# Editing a minibinder against an HNH nuclease domain-containing protein

The target was an HNH nuclease domain-containing protein from Bacillaceae.

Target sequence: MKNFISNRTIEYNDNRIGRFIAQYGKCAITGFELGKYDWYCHHKIPYHLSKDDSYSNLIILHETIHRLVHLKDIEKISITIESLKLSKKQIQKVNELRKLCRNDLIID

Starting binder sequence: DELYELSKEEFEEIYRIIDQMLRRHLRVIRRKGLGKDAERLFAKEMVTILLELFPGTKEYKEFRDWMERKVEDYFKDED

Folding the sequences together gives this model.
Amino acid sequence: MKNFISNRTIEYNDNRIGRFIAQYGKCAITGFELGKYDWYCHHKIPYHLSKDDSYSNLIILHETIHRLVHLKDIEKISITIESLKLSKKQIQKVNELRKLCRNDLIID
Amino acid sequence: DELYELSKEEFEEIYRIIDQMLRRHLRVIRRKGLGKDAERLFAKEMVTILLELFPGTKEYKEFRDWMERKVEDYFKDED
């Protein structure tokens, strides 16, 4: 099994399937339905800090929201928010994720 | 791009792991009560996710066909 599948890989994939189902196959921030290639399973506290693949540390995001959690360029952040028409509440939720990643908060 | 040659023991362990995951997640999907079509859609997405565990295996088609059959068998008793 180590040549093909590790215990970490098993736990991670089991938990991300569970999270995808728990979120009804939708982005946690926008509620957008997720297609095969549009989503990421995001670690709330980054893996390199936490080593935590547990269910509670994972959240399913549309790729544009996943990028927004990590974006640093203020102009690109503003364009993304406007393009997605994010509400103040949705931006607050993105900021909760950014804070856990130690990224600057979005100020709108 | 690379295909793996799996031993018999690796096959059996993979099938055991996938079978346990499929059964557990299908049970959760059913409990959500979303209706037959939605449950099948989520099950199909789950198969897609589980196939990422085994990229490039020589037996990729066999895994996919097996998983799709397990999902179909699971839903046969709904009608």
């Amino acid at each position: 099994m180590k040549n093909f599948i590790s215990n970490r890989t098993i736990e991670y994939n089991d938990n991300r399937i569970g999270r995808f189902i728990a979120q009804y196959g939708k982005c946690a921030i926008t509620g957008f339905e997720l297609g095969k290639y549009d989503w990421y399973c995001h670690h709330k506290i980054p893996y390199h800090l936490s080593k935590d693949d547990s269910y509670s540390n994972l959240i399913i995001l549309h790729e544009t929201i996943h990028r927004l959690v990590h974006l640093k360029d203020i102009e690109k952040i503003s364009i993304t928010i406007e393009s997605l028409k994010l509400s103040k509440k949705q931006i607050q939720k993105v900021n909760e994720l950014r804070k856990l990643c130690r990224n600057d908060l979005i100020i709108d | 791009d690379e295909l793996y040659e799996l031993s018999k023991e690796e096959f059996e362990e993979i099938y055991r792991i996938i079978d346990q995951m499929l059964r557990r997640h299908l049970r959760v999907i059913r409990r959500k009560g979303l209706g037959k079509d939605a449950e099948r859609l989520f099950a199909k997405e789950m198969v897609t996710i589980l196939l990422e565990l085994f990229p490039g295996t020589k037996e990729y088609k066999e895994f996919r066909d097996w998983m799709e059959r397990k999902v179909e068998d699971y839903f046969k008793d709904e009608d």

All structures and effects described here were computed, and none was confirmed by experiment.

## Trial 1

E13A with M21F had a negative predicted effect. In the parent's first helix, E13 had rested against target M1, and M21 against target D14. The variant could not be placed reliably on the target. A rigid ring may have fitted poorly beside the aspartate, but neither edit was tested alone.

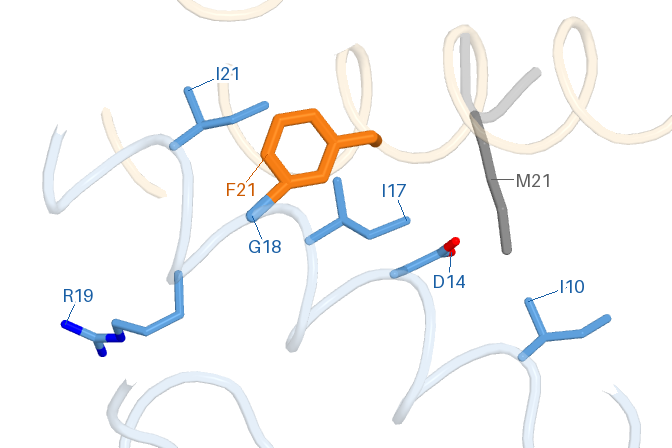
M21F near target I10, D14 and I17, with the old side chain gray, the new one orange and target residues blue. Dashes in these pictures mark polar contacts in a single prediction; the text counts only contacts that most of the models share.

## Trial 2

For E13D, E45K, T48K and L50F, the predicted effect was negative. The original residues had touched target M1, F20, K36 and I17, respectively, while the new contacts were uncertain. Repulsion between binder K48 and target K36 was one possible cause, and crowding by the larger F50 another.

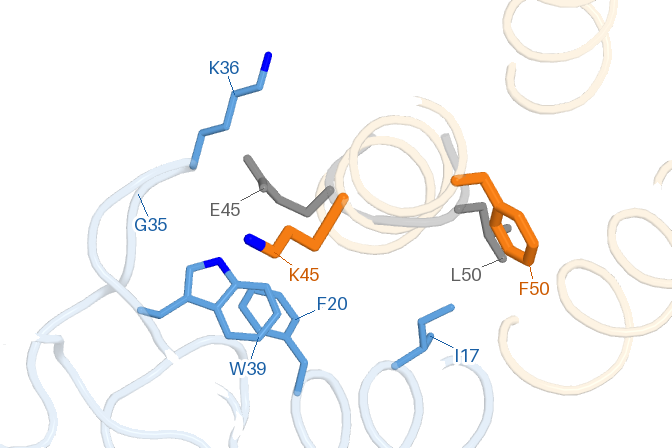
E45K and L50F, overlaid on the parent's pose near target I17, F20 and K36.

## Trial 3

Pairing I49G with E52D gave a negative predicted effect. On the second helix, I49 had nestled against target R16, I17 and W39, and E52 had formed a salt bridge with that arginine. No dependable complex emerged. Glycine removes hydrophobic bulk and loosens helices, and aspartate has less reach than glutamate, so either could have contributed.

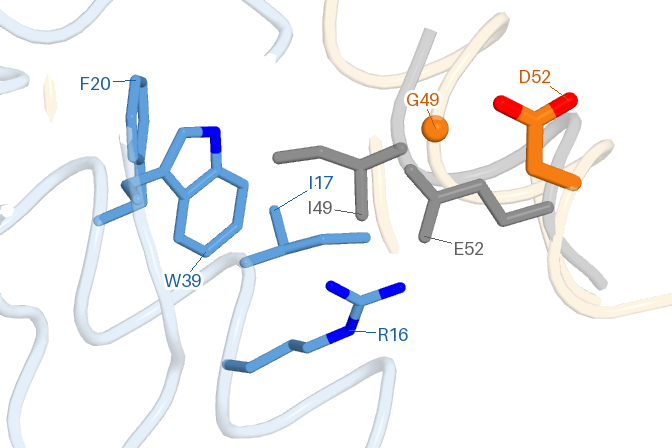
I49G and E52D, overlaid on the parent's pose near target R16, I17 and W39.

## Trial 4

The predicted effect of H25M was negative. The first-helix histidine had hydrogen-bonded to both the side chain and backbone of target D14 while leaning on target I17 and I21. The variant's placement was uncertain. Methionine's side chain cannot donate such bonds, suggesting that this position needed a polar group.

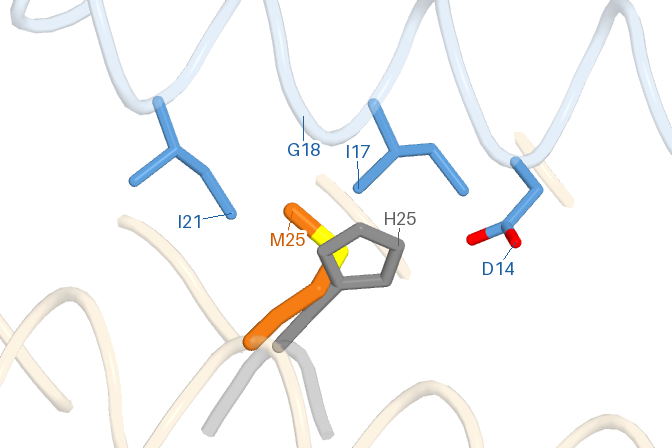
H25M, overlaid on the parent's pose near target D14, I17 and I21.

## Trial 5

Together, Y4F, E10K, F42W and L50I had a negative predicted effect. Binder Y4 had contacted target F4, E10 had grazed target M1 and N3, F42 had met target F20, Y24 and G25, and L50 had touched target I17. Tryptophan may have been too bulky, but there was no trustworthy structure to show it.

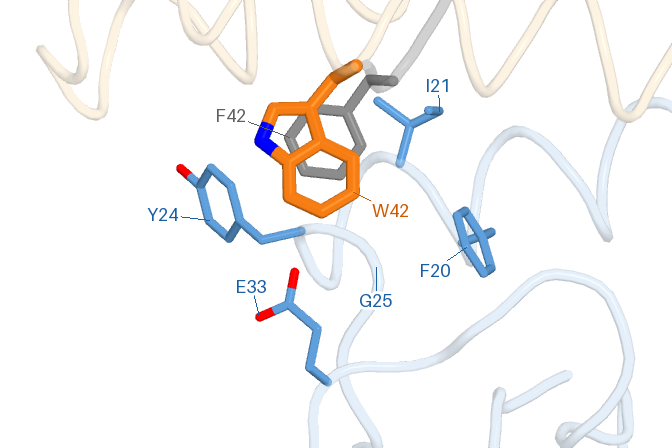
F42W beside target F20, Y24 and G25.

## Trial 6

F54V had a strongly positive predicted effect, and the variant became the parent. This loop phenylalanine had lain against target F4 and I5, whereas valine only brushed F4. Binder E13 and I14 also lost contact with target M1. These losses did not explain the gain, though a smaller side chain may have eased crowding.

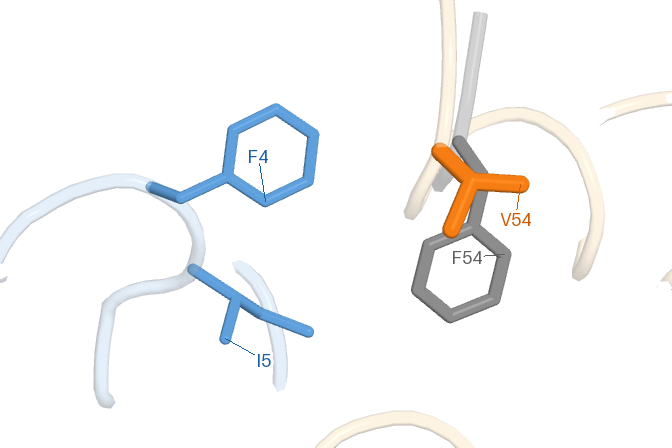
F54V beside target F4 and I5.

## Trial 7

With I14L and E45S, the predicted effect was strongly negative. Binder L14 still met target F4 and I5, S45 still met target F20, and binder M21 gained contact with target I10. The contacts offered no clear cause, although leucine's different branching or serine's weaker preference for helices could have mattered.

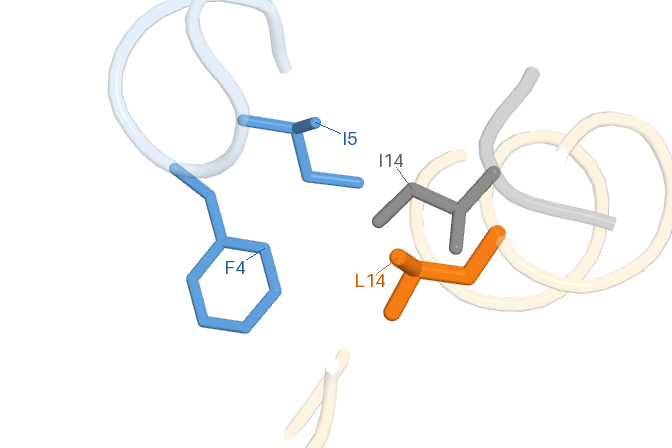
I14L beside target F4 and I5.

## Trial 8

E45Q was about neutral in predicted effect and was not kept. On the second helix, glutamine preserved the contact with target F20, added one with target W39 and hydrogen-bonded to the backbone of target G35. The negative charge seemed dispensable, and the added contacts brought no clear benefit.

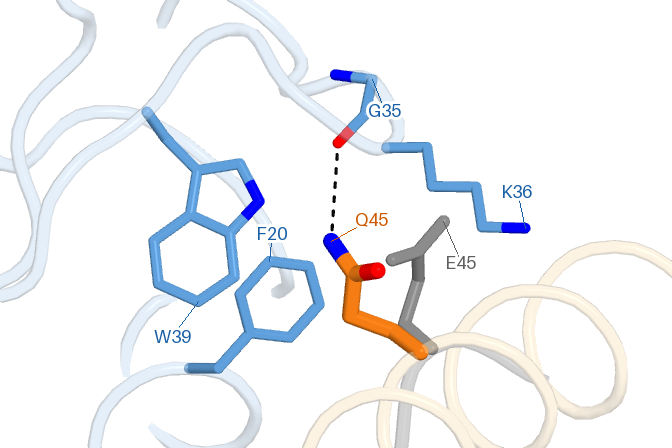
E45Q among target F20, G35 and W39.

## Trial 9

Combining I17M, I49S, E52R and L53E produced a strongly negative predicted effect. Binder I17 had touched target I10, I49 and E52 had both engaged target R16, and L53 had covered target I5, T9 and N13. The new arrangement was unresolved. Making two hydrophobic positions polar, or facing arginine with arginine, plausibly hurt.

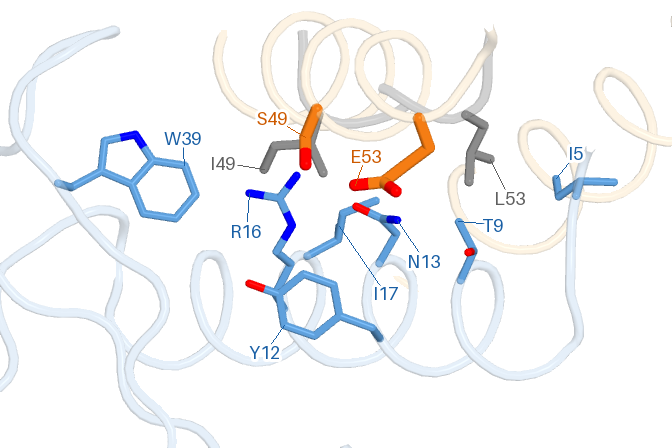
L53E and I49S, overlaid on the parent's pose near target T9, N13, R16 and W39.

## Trial 10

Y4G and I49P had a large negative predicted effect. The edits removed the loop tyrosine beside target F4 and the isoleucine beside target R16, I17 and W39, leaving no credible binding geometry. Proline lacks a backbone amide hydrogen and may also have distorted the second helix.

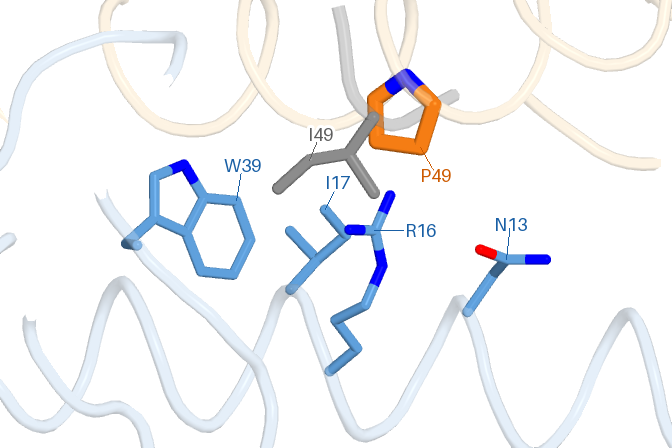
I49P beside target R16, I17 and W39.

## Trial 11

For K32M with L34Y, the predicted effect was roughly neutral, so the parent stayed. Binder K32 had contacted target I21 and Y24, but M32 made no lasting contact. In the adjoining loop, Y34 kept leucine's contact with target Y24 and also reached target I21, hydrogen-bonding to its backbone. Binder E45 gained packing and a hydrogen bond with target W39. Gains and losses may have cancelled.

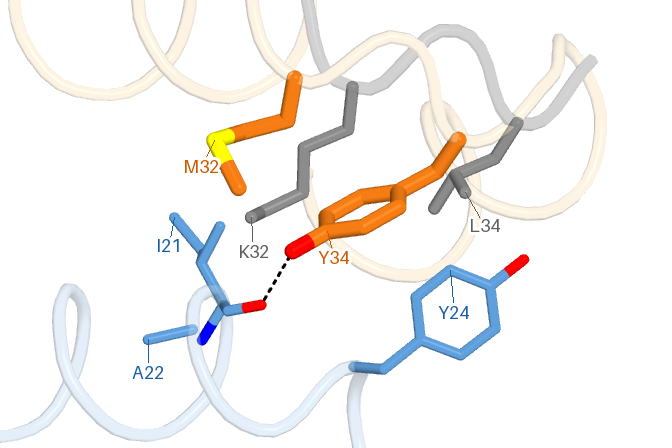
L34Y and K32M near target I21, A22 and Y24.

## Trial 12

On its own, I17Y had a strongly negative predicted effect. The first-helix isoleucine had sat against target I10, and with tyrosine the binder found no convincing position. The long, polar-tipped ring probably suited this aliphatic contact poorly.

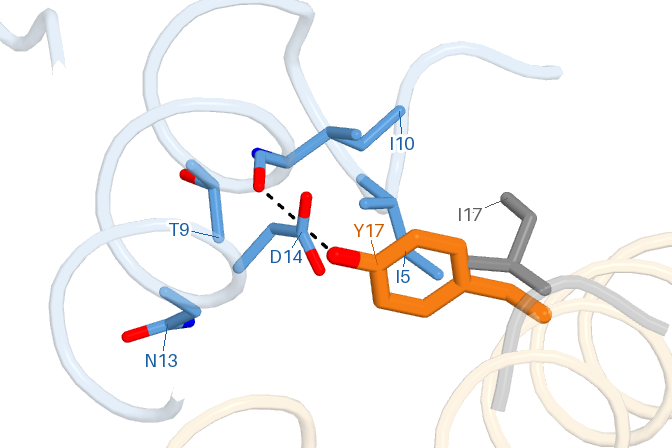
Binder I17Y near target I10, N13 and D14.

## Trial 13

The joint predicted effect of M21L, H25R, P55R and T57S was strongly negative. Binder M21 had touched target D14, and H25 had hydrogen-bonded to it. In the loop, T57 had contacted target F4, which P55 only skimmed. With four edits and an uncertain complex, no single cause could be identified.

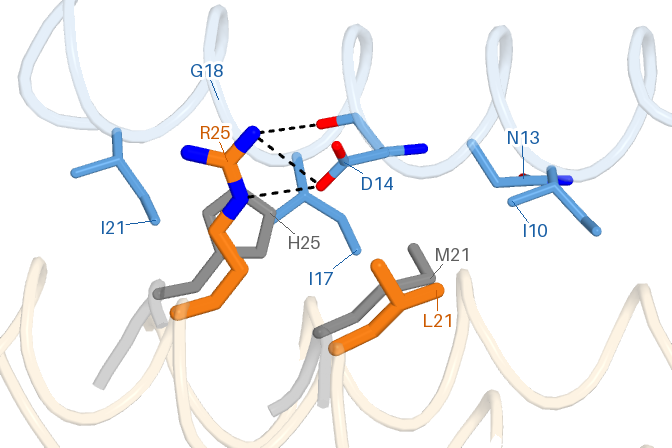
H25R and M21L near target D14, I17 and I21.

## Trial 14

E10M plus F42Y gave a strongly negative predicted effect. Binder E10 had scarcely reached target K2 and F4, while F42 had pressed against target Y24 and G25. The variant's contacts could not be established. Burying tyrosine's hydroxyl without a partner was one possible cost.

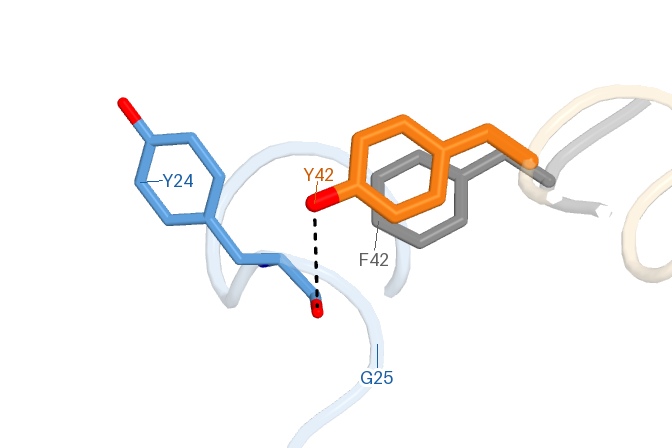
F42Y beside target Y24 and G25.

## Trial 15

M21I with E39S had a positive predicted effect, and both were carried forward. Binder I21 lay against target D14 as methionine had, and position 39 in the second helix made no persistent contact before or after. The contacts left the gain unexplained, and either edit could have been responsible.

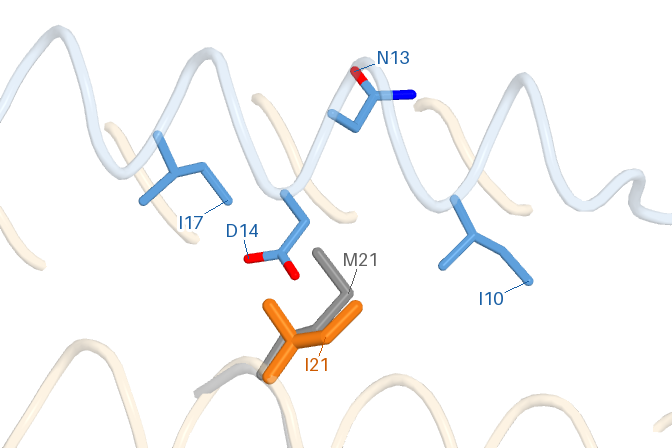
M21I near target I10, D14 and I17.

## Trial 16

For L34M, the predicted effect was negative. Both side chains reached from the binder's loop to target Y24. With the partner unchanged, the cause was unclear, but branched leucine may have fitted the ring better than flexible methionine.

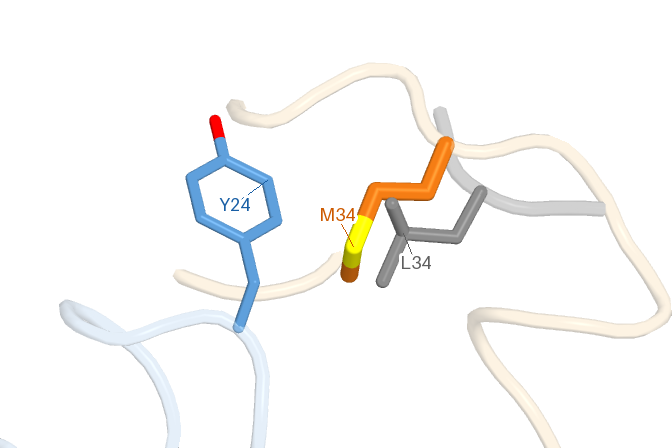
L34M beside target Y24.

## Trial 17

L6W, E9Y, E10Q and E52F together had a large negative predicted effect. Binder L6 had rested on target F4, E9 and E10 had grazed the target's N-terminus, and E52 by now only brushed target N13 and R16. No reliable arrangement was found. Three new aromatic side chains, or three lost negative charges, may have disturbed the fit.

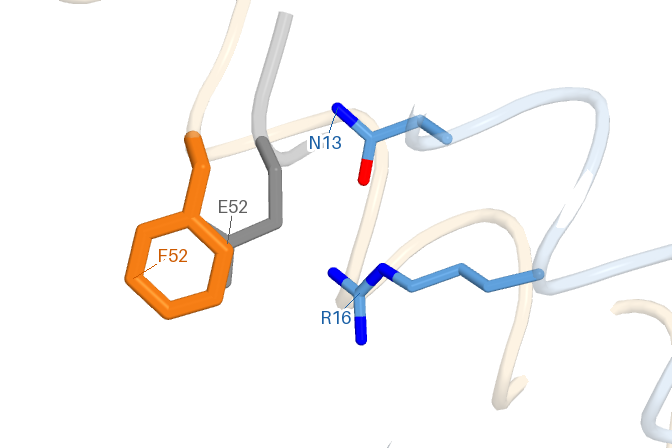
E52F, overlaid on the parent's pose near target N13 and R16.

## Trial 18

The predicted effect of H25R, V28M, A38K and F42I was positive, and all four entered the parent. Binder R25 kept histidine's packing and its hydrogen bond to the backbone of target D14, and now formed a salt bridge with that aspartate. Where V28 had hardly reached target I21, the longer M28 covered target G18, I21 and A22.

On the second helix, A38 had made no stable contact, but K38 formed a salt bridge with target E33 and a hydrogen bond to the backbone of target Y24. Binder I42 kept target F20 and Y24 while trading G25 for I21. Charge pairing and broader packing probably helped, though no edit was isolated. H25R had also appeared in trial 13, so its companions evidently mattered.

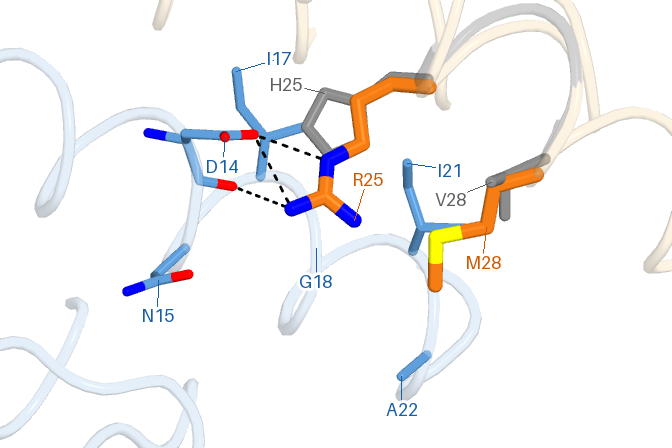
H25R and V28M near target D14, G18, I21 and A22.

## Trial 19

K38M had a negative predicted effect. Methionine lost lysine's salt bridge to target E33 and hydrogen bond to the backbone of target Y24, and merely grazed E33. A new contact between binder L53 and target N13 did not compensate. Because the two side chains are similar in size, the result suggested that lysine's charged tip mattered.

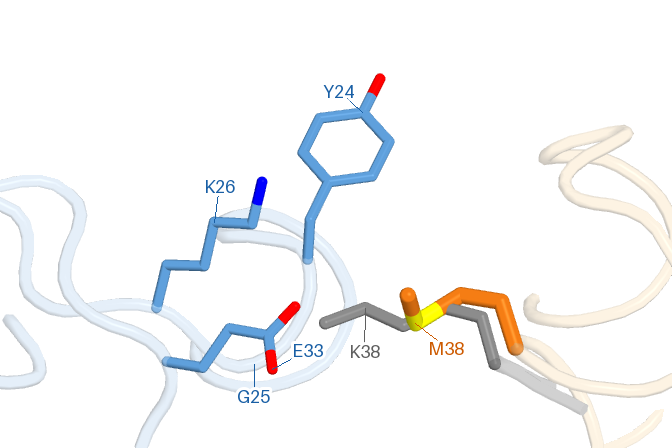
K38M near target Y24 and E33.

## What the predictions favored

The best design came from trial 18. It carried M21I, H25R, V28M, A38K, E39S, F42I and F54V, with a strongly positive predicted effect relative to the start.

Final sequence: DELYELSKEEFEEIYRIIDQILRRRLRMIRRKGLGKDKSRLIAKEMVTILLELVPGTKEYKEFRDWMERKVEDYFKDED

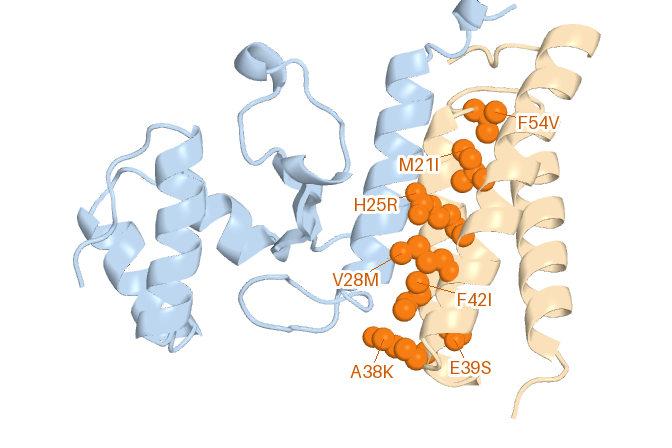
The final complex, with the target pale blue, the binder pale orange and side chains that differ from the start as orange spheres.

The predictions favored a largely hydrophobic face on two binder helices. Binder I17 met target I10; binder M46, I49 and L50 gathered around target I17; and binder M28, I29, L34 and I42 covered the target patch around F20, I21 and Y24. Binder Y4, L6 and I14 contacted target F4, beside which valine was much preferred to phenylalanine at binder position 54. The target's acidic residues were matched by long, positively charged side chains: binder R24 and R25 for target D14, and binder K38 for target E33.

Single edits argued against tyrosine at binder position 17 and methionine at 25, 34 or 38. Less certainly, combined edits argued against larger aromatics at 42 and against glycine, serine or proline at 49.